# Nanobody designs against a bacterial ArsR family transcriptional regulator

Target, the ArsR family regulator: MDADSLSRAFAALADPTRRDLLSRLTLGDATVGELAAPYDMSLQAVSKHLTVLESAGLVTRRRDAQRRPVHLDAEVLGELTDWIDRHRAAAEARYSRLDEVLQQLEDPVPSSTPRSTDSPEGPP

Starting nanobody (VHH), numbered sequentially along the chain: EVQLVESGGGVVQPGGSLRLSCVASRITSRLSLMAWYRQTPGNQRDWLATIIGFFPAYYADSVKGRFTVSRDNAKNTVYLQMNSLRPEDTALYYCRDILRDYWGQGTLVTVSS

The two are predicted to dock like this:
């Protein structure tokens, strides 16, 4: 996944409504109307969210005669989440090694989850 | 090819807890797109929870607050922690690989006194 595609995917997934729409689409294709039903939002507002997801390559809108269902591209979503998991695991390994060195110096900092604190430890 | 095997089911009293496991037989980072379902006789499979990567997991209202999903990529395993179990939770529980639409064979949970 190239840097531009990654950035668009992150931007699309920053919104909790868009993440919830994606989770619903893992259950199967759905129309805009079906997706909007549980929200207190207009069909237009939901369609705008879906357009952002479509621009990121995360969903497609298929031409069905009268339905026009929204379809999750699970392969694209899977590639994104796999990429993130690999990079997070590598970063955690690097932080664990730094923590061991700092504890040898009796530094009061150490945490087993450095990314959740305002700790001065930087990202890899 | 992915083969999914659920385990950890059994008989438990109301209010009890169980932890189900779903082991994928092949190494795959696709554990980031997994779901849990359950089925009672004569009914469709009910969706319970979905894991989408690093996002907080998504839960059906009927189990929210009682069930928690997690994963251990090193063991190729997804878990379903079930707390505060009720007789209505009695069912055959399945995991699903969302990308490939693979299902396990299921593990039976019975909640009864």
């Amino acid at each position: 996944m190239d840097a531009d595609s990654l950035s668009r995917a992150f931007a699309a997934l920053a919104d909790p409504t868009r993440r919830d729409l994606l989770s619903r689409l893992t259950l199967g294709d759905a129309t805009v109307g079906e997706l909007a039903a549980p929200y207190d939002m207009s069909l237009q507002a939901v369609s705008k969210h879906l357009t952002v997801l479509e621009s990121a390559g995360l969903v497609t809108r298929r031409r069905d005669a009268q339905r026009r269902p929204v379809h999750l591209d699970a392969e694209v979503l899977g590639e994104l989440t796999d990429w993130i998991d690999r990079h997070r695991a590598a970063a955690e390994a690097r932080y664990s090694r730094l923590d061991e060195v700092l504890q040898q110096l009796e530094d009061p900092v150490p945490s087993s989850t450095p990314r959740s604190t305002d700790s001065p430890e930087g990202p890899p | 090819e992915v083969q999914l095997v659920e385990s950890g089911g059994g008989v438990v009293q109301p209010g009890g807890s169980l932890r189900l496991s779903c082991v994928a037989s092949r190494i795959t980072s696709r554990l980031s797109l997994m779901a849990w379902y359950r089925q009672t006789p004569g009914n469709q499979r009910d969706w319970l929870a979905t894991i989408i990567g690093f996002f907080p997991a998504y839960y059906a209202d009927s189990v929210k607050g009682r069930f928690t999903v997690s994963r251990d990529n090193a063991k190729n395993t997804v878990y379903l922690q079930m707390n505060s179990l009720r007789p209505e939770d009695t069912a055959l529980y399945y995991c699903r690989d969302i990308l490939r639409d693979y299902w396990g064979q299921g593990t039976l949970v019975t909640v009864s006194s």

All structures and binding effects described here come from computation rather than measurement.

## 1. S32F

The starting nanobody is the first incumbent, the best design so far. S32F changes a CDR1 serine that hydrogen-bonds to target T81 and D82.

The mutation is predicted to be severely damaging and is dropped. The variant has no reliable pose. Phenylalanine cannot make the serine's side-chain hydrogen bonds, and in this background it apparently offers nothing to make up for them.

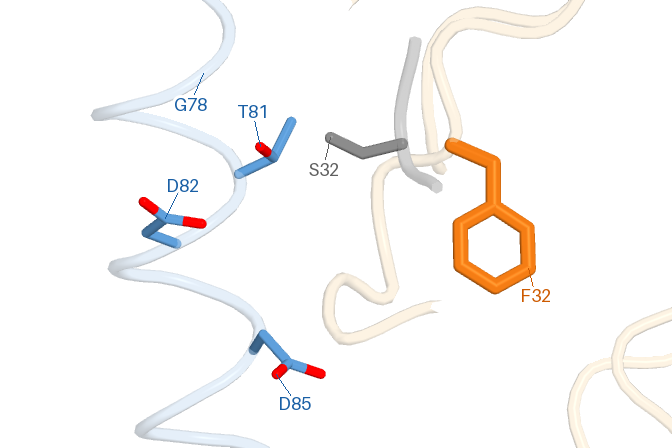
S32F near target G78, T81, D82 and D85, with the old side chain in gray, the new one in orange and target residues in blue. Here and below, any dashes link polar atoms that lie close in one sampled model; some don't hold up in repeat predictions, and the text doesn't count them.

## 2. L33H/I52N/F54Y

L33 in CDR1 packs against target L77 and G78. In CDR2, I52 rests on target S23 and L77, and F54 on target I84.

Predicted affinity falls sharply, so the incumbent stands. No convincing complex emerges. Each mutation adds polar atoms at a largely hydrophobic contact, where shedding water may be costly, but their effects cannot be separated.

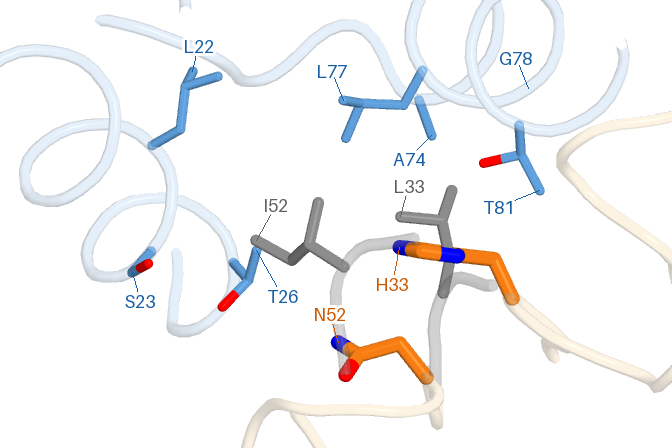
L33H and I52N with target L22, S23, T26, A74, L77, G78 and T81.

## 3. G53E/R96K/L99Y

G53 in CDR2 only grazes target T81. In CDR3, R96 hydrogen-bonds to the backbone of target T26, and L99 lies against target A74 and E75.

The result is a large predicted loss, and none of the three is kept. The binder's placement is uncertain. Glutamate may crowd the space glycine leaves, lysine may miss the backbone bond, or tyrosine may fit poorly.

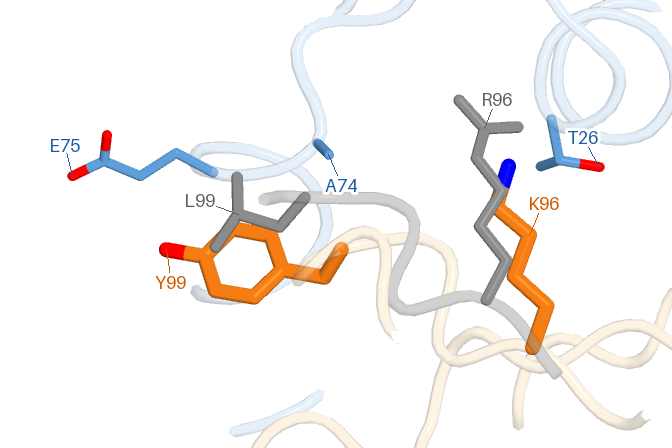
L99Y and R96K beside target T26, A74 and E75.

## 4. R30Q/A57P/L99K

R30 in CDR1 forms a salt bridge with target D82, while A57 in CDR2 has no lasting target contact. L99 packs against target A74 and E75.

This combination is predicted to be advantageous and becomes the incumbent. K99 takes over the salt bridge to target D82 and lies along target E75 and G78. Q30 rests on target D85, and P57 stays off the target. Binder S32 gains a hydrogen bond to the backbone of target D82, while I52 loosens its packing. Lysine plausibly suits this acidic stretch, though the gain belongs to the set.

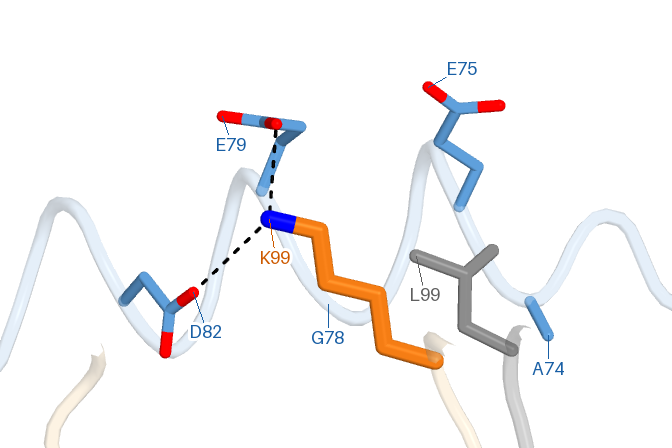
L99K among target A74, E75, G78, E79 and D82.

## 5. S32G/I52E/F55Y

S32 hydrogen-bonds to target T81 and D82, and I52 now only brushes target R19, S23, L77 and T81. F55 in CDR2 packs against target L13 and R19.

A steep predicted loss leaves the incumbent in place. The variant cannot be positioned with confidence. Possible causes include the missing serine hydroxyl, a charge beside target L77 and a new hydroxyl near target L13.

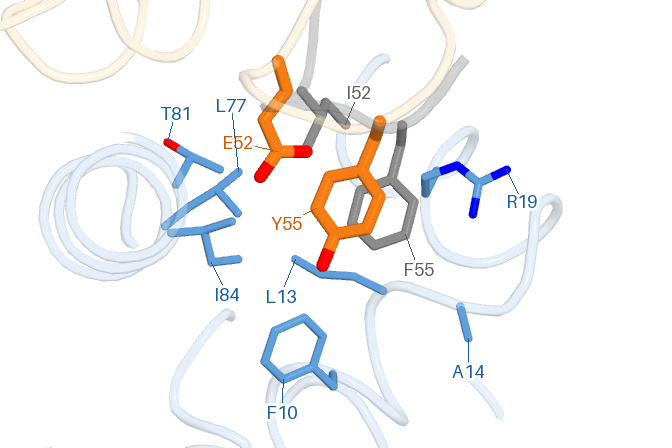
F55Y and I52E, overlaid on the earlier design's pose, with target F10, L13, A14, R19, L77, T81 and I84.

## 6. S32N/F54L/R96V

S32 bonds to target T81 and D82, F54 covers target I84, and R96 reaches the backbone of target T26.

The mutations are predicted to be highly damaging and are discarded. No dependable pose is found. Asparagine changes the hydrogen-bond geometry, leucine offers less surface than a ring, and valine's side chain cannot donate a hydrogen bond. Any of these could matter.

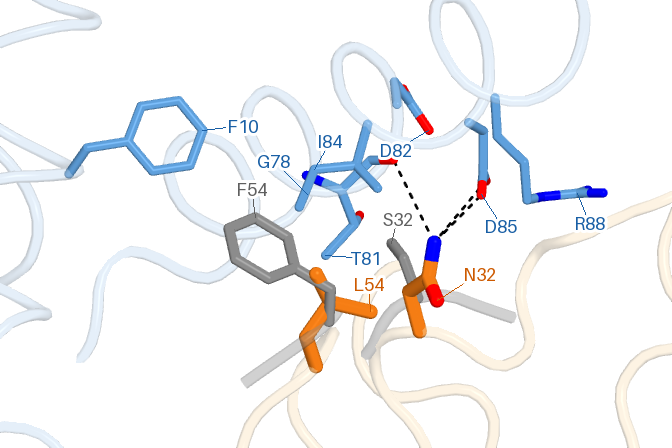
S32N and F54L near target F10, G78, T81, D82, I84, D85 and R88.

## 7. S32Y/T50V/F54L

Alongside S32, at target T81 and D82, and F54, at target I84, this design changes T50, a CDR2 residue in slight contact with target S23.

Predicted affinity drops far below the incumbent's, and nothing carries forward. The binding mode is unresolved. As in design 6, S32 and F54 change together, which casts suspicion on both without singling out either.

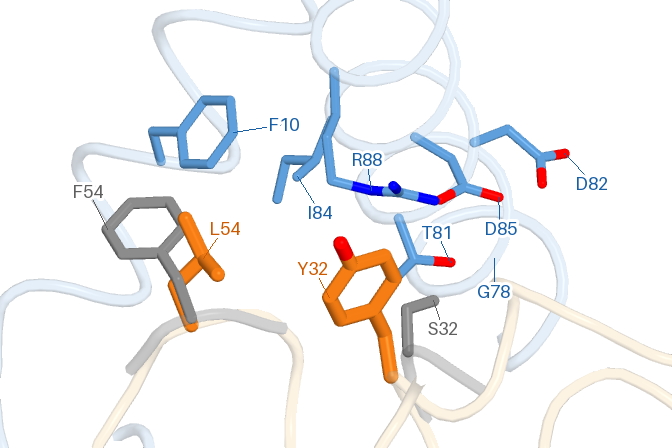
S32Y and F54L with target F10, G78, T81, D82, I84, D85 and R88.

## 8. T50V/I52L/R100T

All three original residues make only glancing contact: T50 with target S23, I52 with target R19, S23, L77 and T81, and R100 in CDR3 with target D82.

The set is predicted to be tolerated, with essentially no change, so the incumbent stays. L52 packs against target R19 and L77, V50 skims target S23 and T26, and T100 has no persistent contact. These positions seem to bear little load in this pose, although offsetting effects are possible.

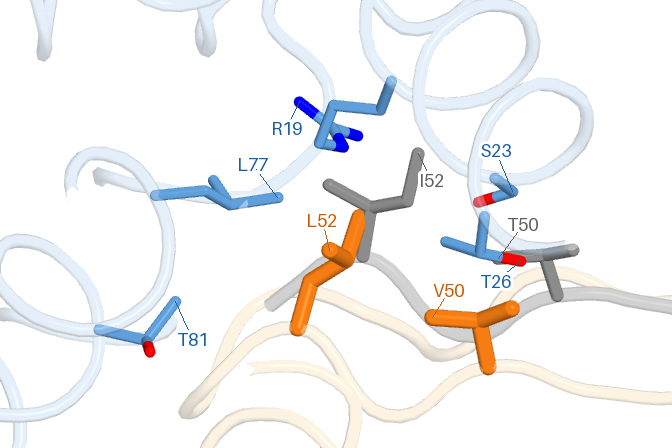
I52L and T50V facing target R19, S23, T26, L77 and T81.

## 9. F55W/P56T/R96E

F55 sits against target L13 and R19, and its neighbor P56 just reaches target R19. R96 bonds to the backbone of target T26.

This design brings a heavy predicted loss and is set aside. It settles into no clear pose. Tryptophan may be too bulky, losing proline may loosen CDR2, and glutamate reverses the charge at 96.

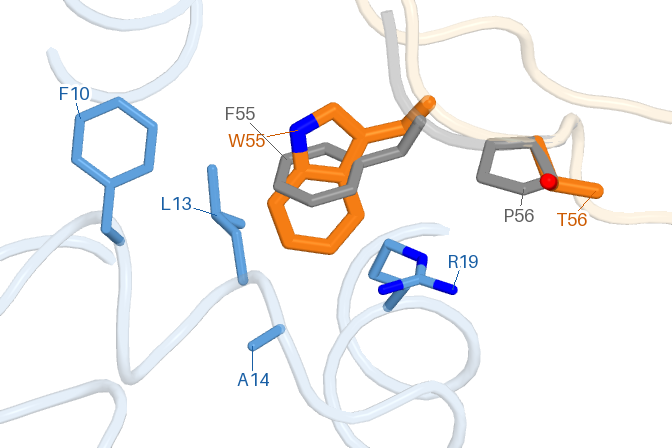
F55W and P56T, laid onto the earlier design's pose, near target F10, L13, A14 and R19.

## 10. S29L/L33M/R96T

S29 in CDR1 has no consistent target contact. L33 packs against target L77, and R96 bonds to the backbone of target T26.

Predicted affinity falls a long way, and the incumbent is retained. The modeled complex is unreliable. Threonine is probably too short for arginine's backbone bond, but every R96 replacement so far has come with other mutations, so its role is unproven.

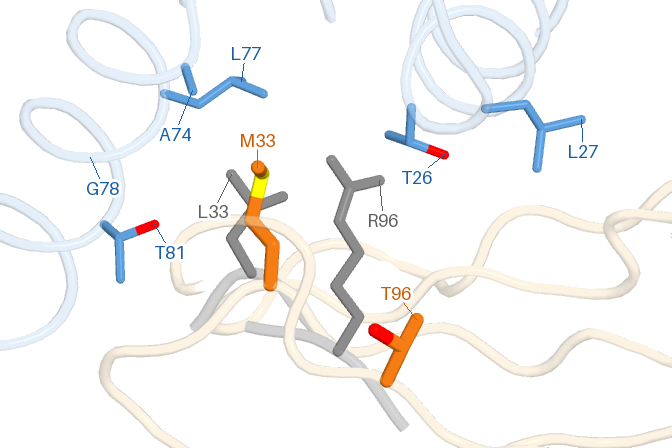
L33M and R96T with target T26, L27, A74, L77, G78 and T81.

## 11. K99L

K99 lies along target E75 and G78 and forms a salt bridge with target D82. The mutation restores the starting leucine.

On its own, the reversion is predicted to be very damaging, so lysine stays. The variant lacks a trustworthy pose. Leucine served in the starting design, where R30 paired with target D82. With Q30 in place, K99L removes the remaining salt bridge to that aspartate, which suggests this pose needs a positive partner there.

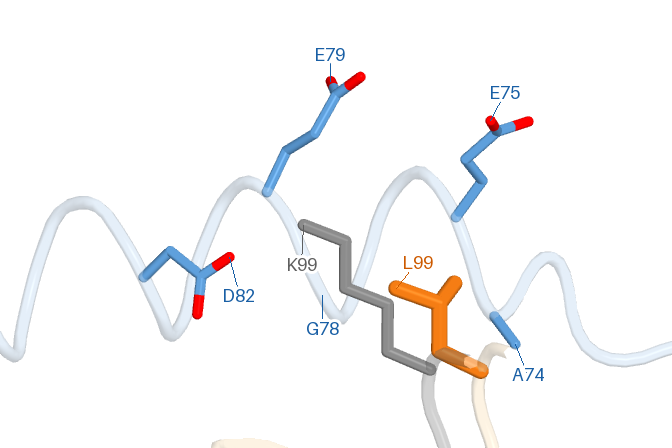
K99L beside target A74, E75, G78, E79 and D82.

## 12. F55M

The ring of F55 packs against target L13 and R19.

Methionine gives a predicted gain, and this design is the new incumbent. M55 keeps the contact with target R19 but not the one with L13. Binder T50 now packs against and hydrogen-bonds to target T26, and I52 regains target S23. Binder R96 and I98 lose their hydrogen bond and packing, respectively, at target T26. A slimmer, flexible side chain may let CDR2 settle closer to that helix.

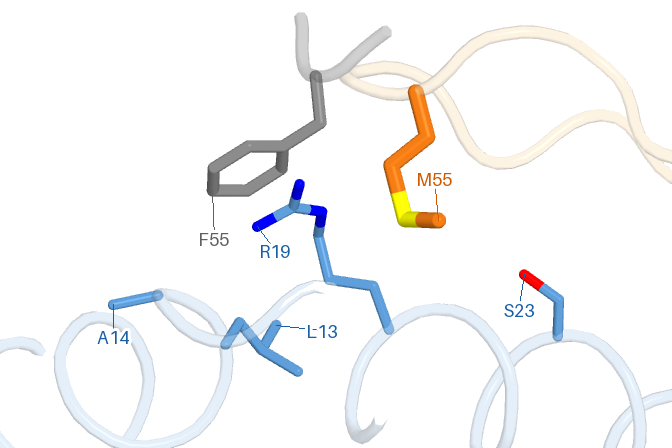
F55M near target L13, A14, R19 and S23.

## 13. T50N

T50 both hydrogen-bonds to target T26 and packs against it.

Predicted affinity falls, and threonine is kept. N50 preserves the hydrogen bond but loses the packing. Threonine's compact, methyl-bearing shape therefore seems to count, which is consistent with the similarly shaped valine being tolerated in design 8.

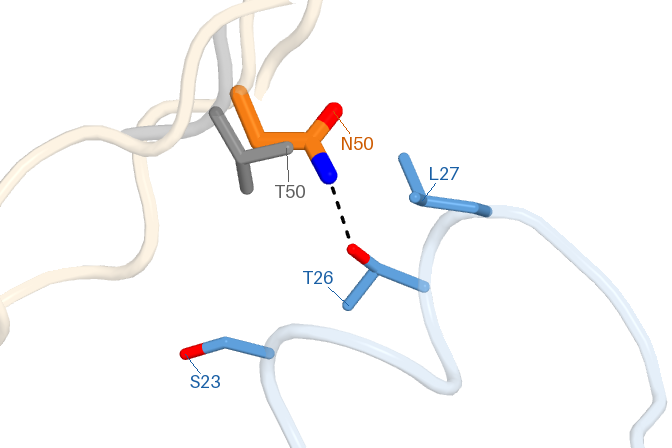
T50N next to target S23, T26 and L27.

## 14. Q30K/Y58W/I98T

Q30 rests on target D85, and Y58 in CDR2 spreads across target S23, R24 and L27. I98 in CDR3 lightly touches target T26 and A74.

The three together cause a major predicted loss and are not adopted. No pose stands out as credible. Tryptophan may overfill the tyrosine's site, and threonine makes position 98 smaller and more polar, but neither is tested alone.

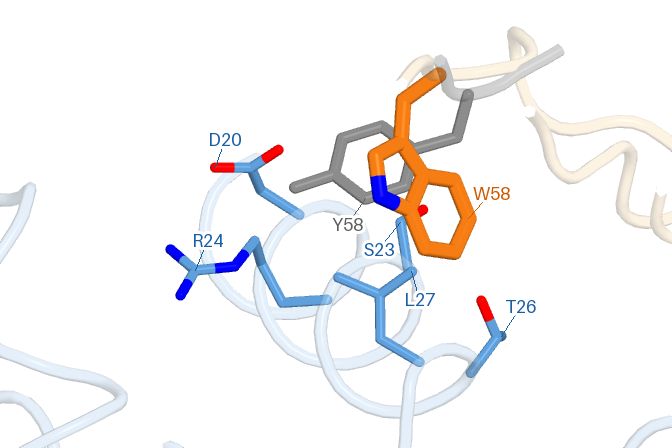
Y58W with target D20, S23, R24, T26 and L27.

## 15. S29H/Q30Y/L33F

All three mutations lie in CDR1. S29 grazes target D82, Q30 lies on target D85, and L33 packs against target L77.

The incumbent holds, as these changes are predicted to be strongly damaging. The binder's position is left in doubt. Three new rings in one short loop may crowd the target helix or alter the loop's shape.

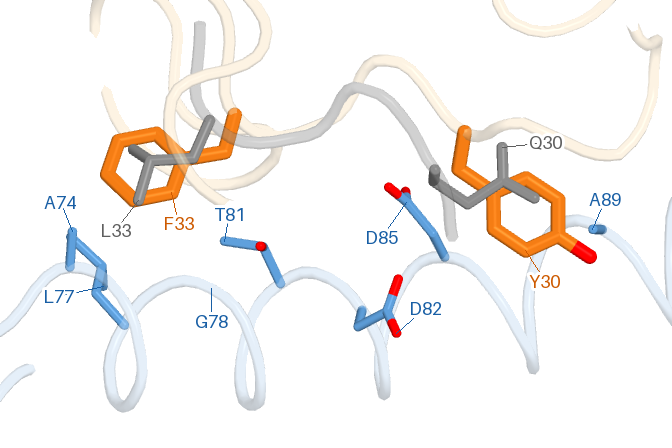
L33F and Q30Y near target A74, L77, G78, T81, D82, D85 and A89.

## 16. S29G/S32F/I98L

S29 brushes target D82, S32 hydrogen-bonds to target T81 and D82, and I98 makes faint contact with target T26 and A74.

Predicted affinity rises, making this the incumbent. The pose shifts: F32 packs across target A74, L77, G78 and T81, L98 meets target T26, and G29 has no stable contact. Binder L33 moves from target L77 to T26, while F54 gains target F10 and a backbone hydrogen bond to target T81. Binder T50 loses its hydrogen bond to target T26, and K99 its packing on target E75.

S32F alone was a large predicted loss in design 1, so its effect depends on context. Glycine's flexibility, L98 or the mutations adopted earlier may let the ring reach this largely nonpolar patch.

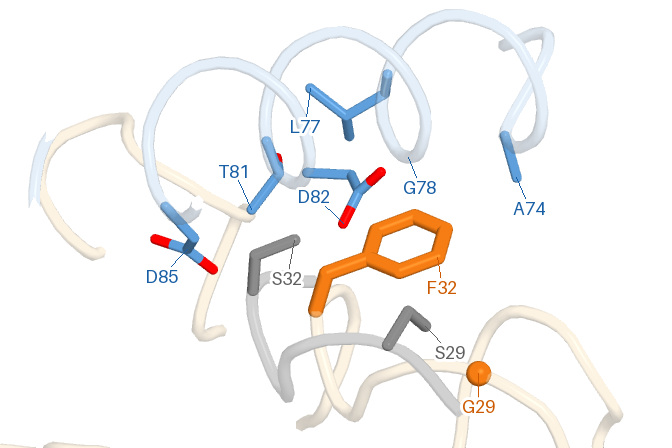
S32F and S29G with target A74, L77, G78, T81, D82 and D85.

## 17. L33M/T50Y/I52Y

L33, T50 and I52 all pack around target T26, and I52 also contacts target S23.

A large predicted loss follows, and the incumbent is unchanged. The variant has no well-defined pose. Two tyrosines probably overfill a space occupied by compact side chains, though the methionine may contribute too.

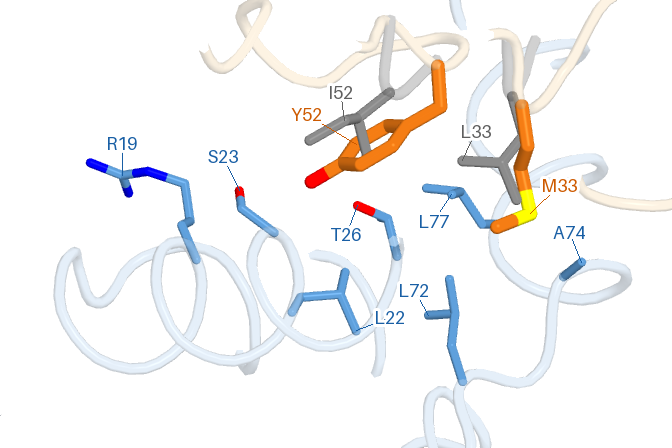
I52Y and L33M, superposed on the earlier design's pose, with target R19, L22, S23, T26, L72, A74 and L77.

## 18. Q30D/L33N/I52L

Q30 now only skims target T81, D82 and D85. L33 packs against target T26, and I52 against target S23 and T26.

Predicted affinity falls steeply, so the mutations are dropped. No binding arrangement is convincing. Aspartate brings negative charge near two target aspartates, and asparagine makes a packing position polar. I52L was tolerated in design 8, but that was before the pose shifted.

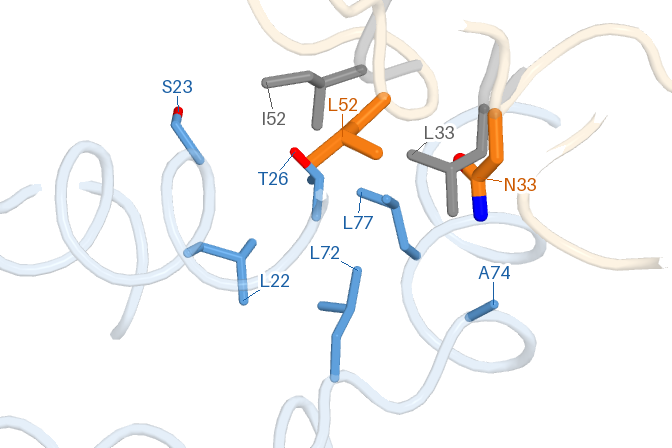
L33N and I52L, placed on the earlier design's pose, near target L22, S23, T26, L72, A74 and L77.

## 19. F54L/L98D/K99R

F54 nestles among target F10, L13, L80, T81 and I84, with a backbone hydrogen bond to T81. L98 packs against target T26. K99 lies on target A74 and forms a salt bridge with target E75.

The combination is predicted to be severely damaging and is not kept. Its pose cannot be established. Leucine may underfill the hydrophobic pocket, and aspartate puts a charge at a packing contact. Arginine preserves the positive charge, but its own effect is unknown.

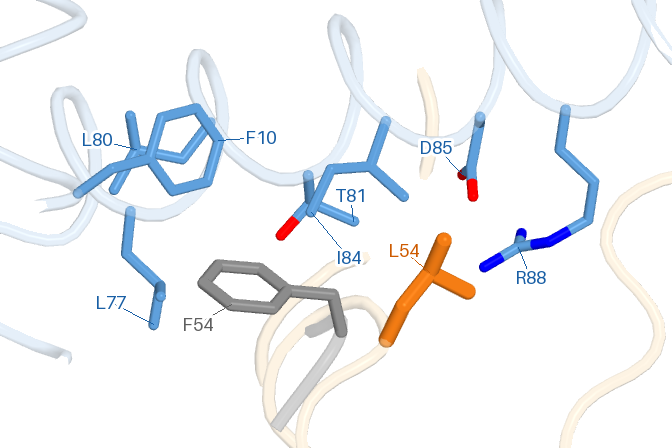
F54L, overlaid on the earlier design's pose, among target F10, L77, L80, T81, I84, D85 and R88.

## What the target wants from a binder

The best design overall is design 16, which carries S29G/R30Q/S32F/F55M/A57P/I98L/L99K. It shows a large predicted gain over the start, with moderate confidence in its modeled interface.

Final sequence: EVQLVESGGGVVQPGGSLRLSCVASRITGQLFLMAWYRQTPGNQRDWLATIIGFMPPYYADSVKGRFTVSRDNAKNTVYLQMNSLRPEDTALYYCRDLKRDYWGQGTLVTVSS

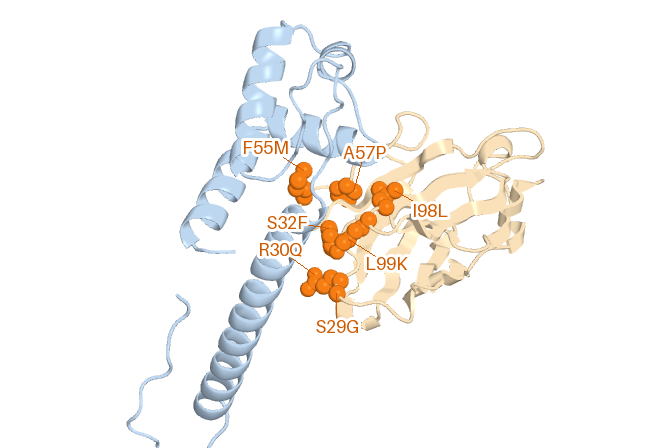
The whole final complex, with the target in pale blue, the binder in pale orange and side chains that differ from the start as orange spheres.

The predictions favor hydrophobic coverage of the target's helices. Binder F54 fills the pocket at target F10, L13, L80 and I84, and every design replacing it has a large predicted loss, though none changes it alone. Position 55 favors flexible methionine over phenylalanine, with M55 finally lying against target L13, R19 and L22. F32 covers target A74, L77, G78 and T81, but is favored only in the later background.

Around target T26, the predictions favor aliphatic or compact side chains: binder L33, T50, I52 and L98. At 50, a hydrogen bond without packing appears insufficient. Nearby, binder Y58 covers target S23, R24 and L27, and framework W47 also meets target L27.

The target's acidic residues favor positive or polar partners. Binder K99, supported by its single reversion, pairs first with target D82 and finally with E75. Framework R71 forms a salt bridge with target D85, and N73 hydrogen-bonds to it, though neither is varied.

The predictions argue against removing the charge at 99 once R30 is gone. More tentatively, because the evidence comes from combined mutations, they disfavor bulky rings or new polar groups around target T26, a smaller or more polar residue at 54, and negative charge near target D82 and D85.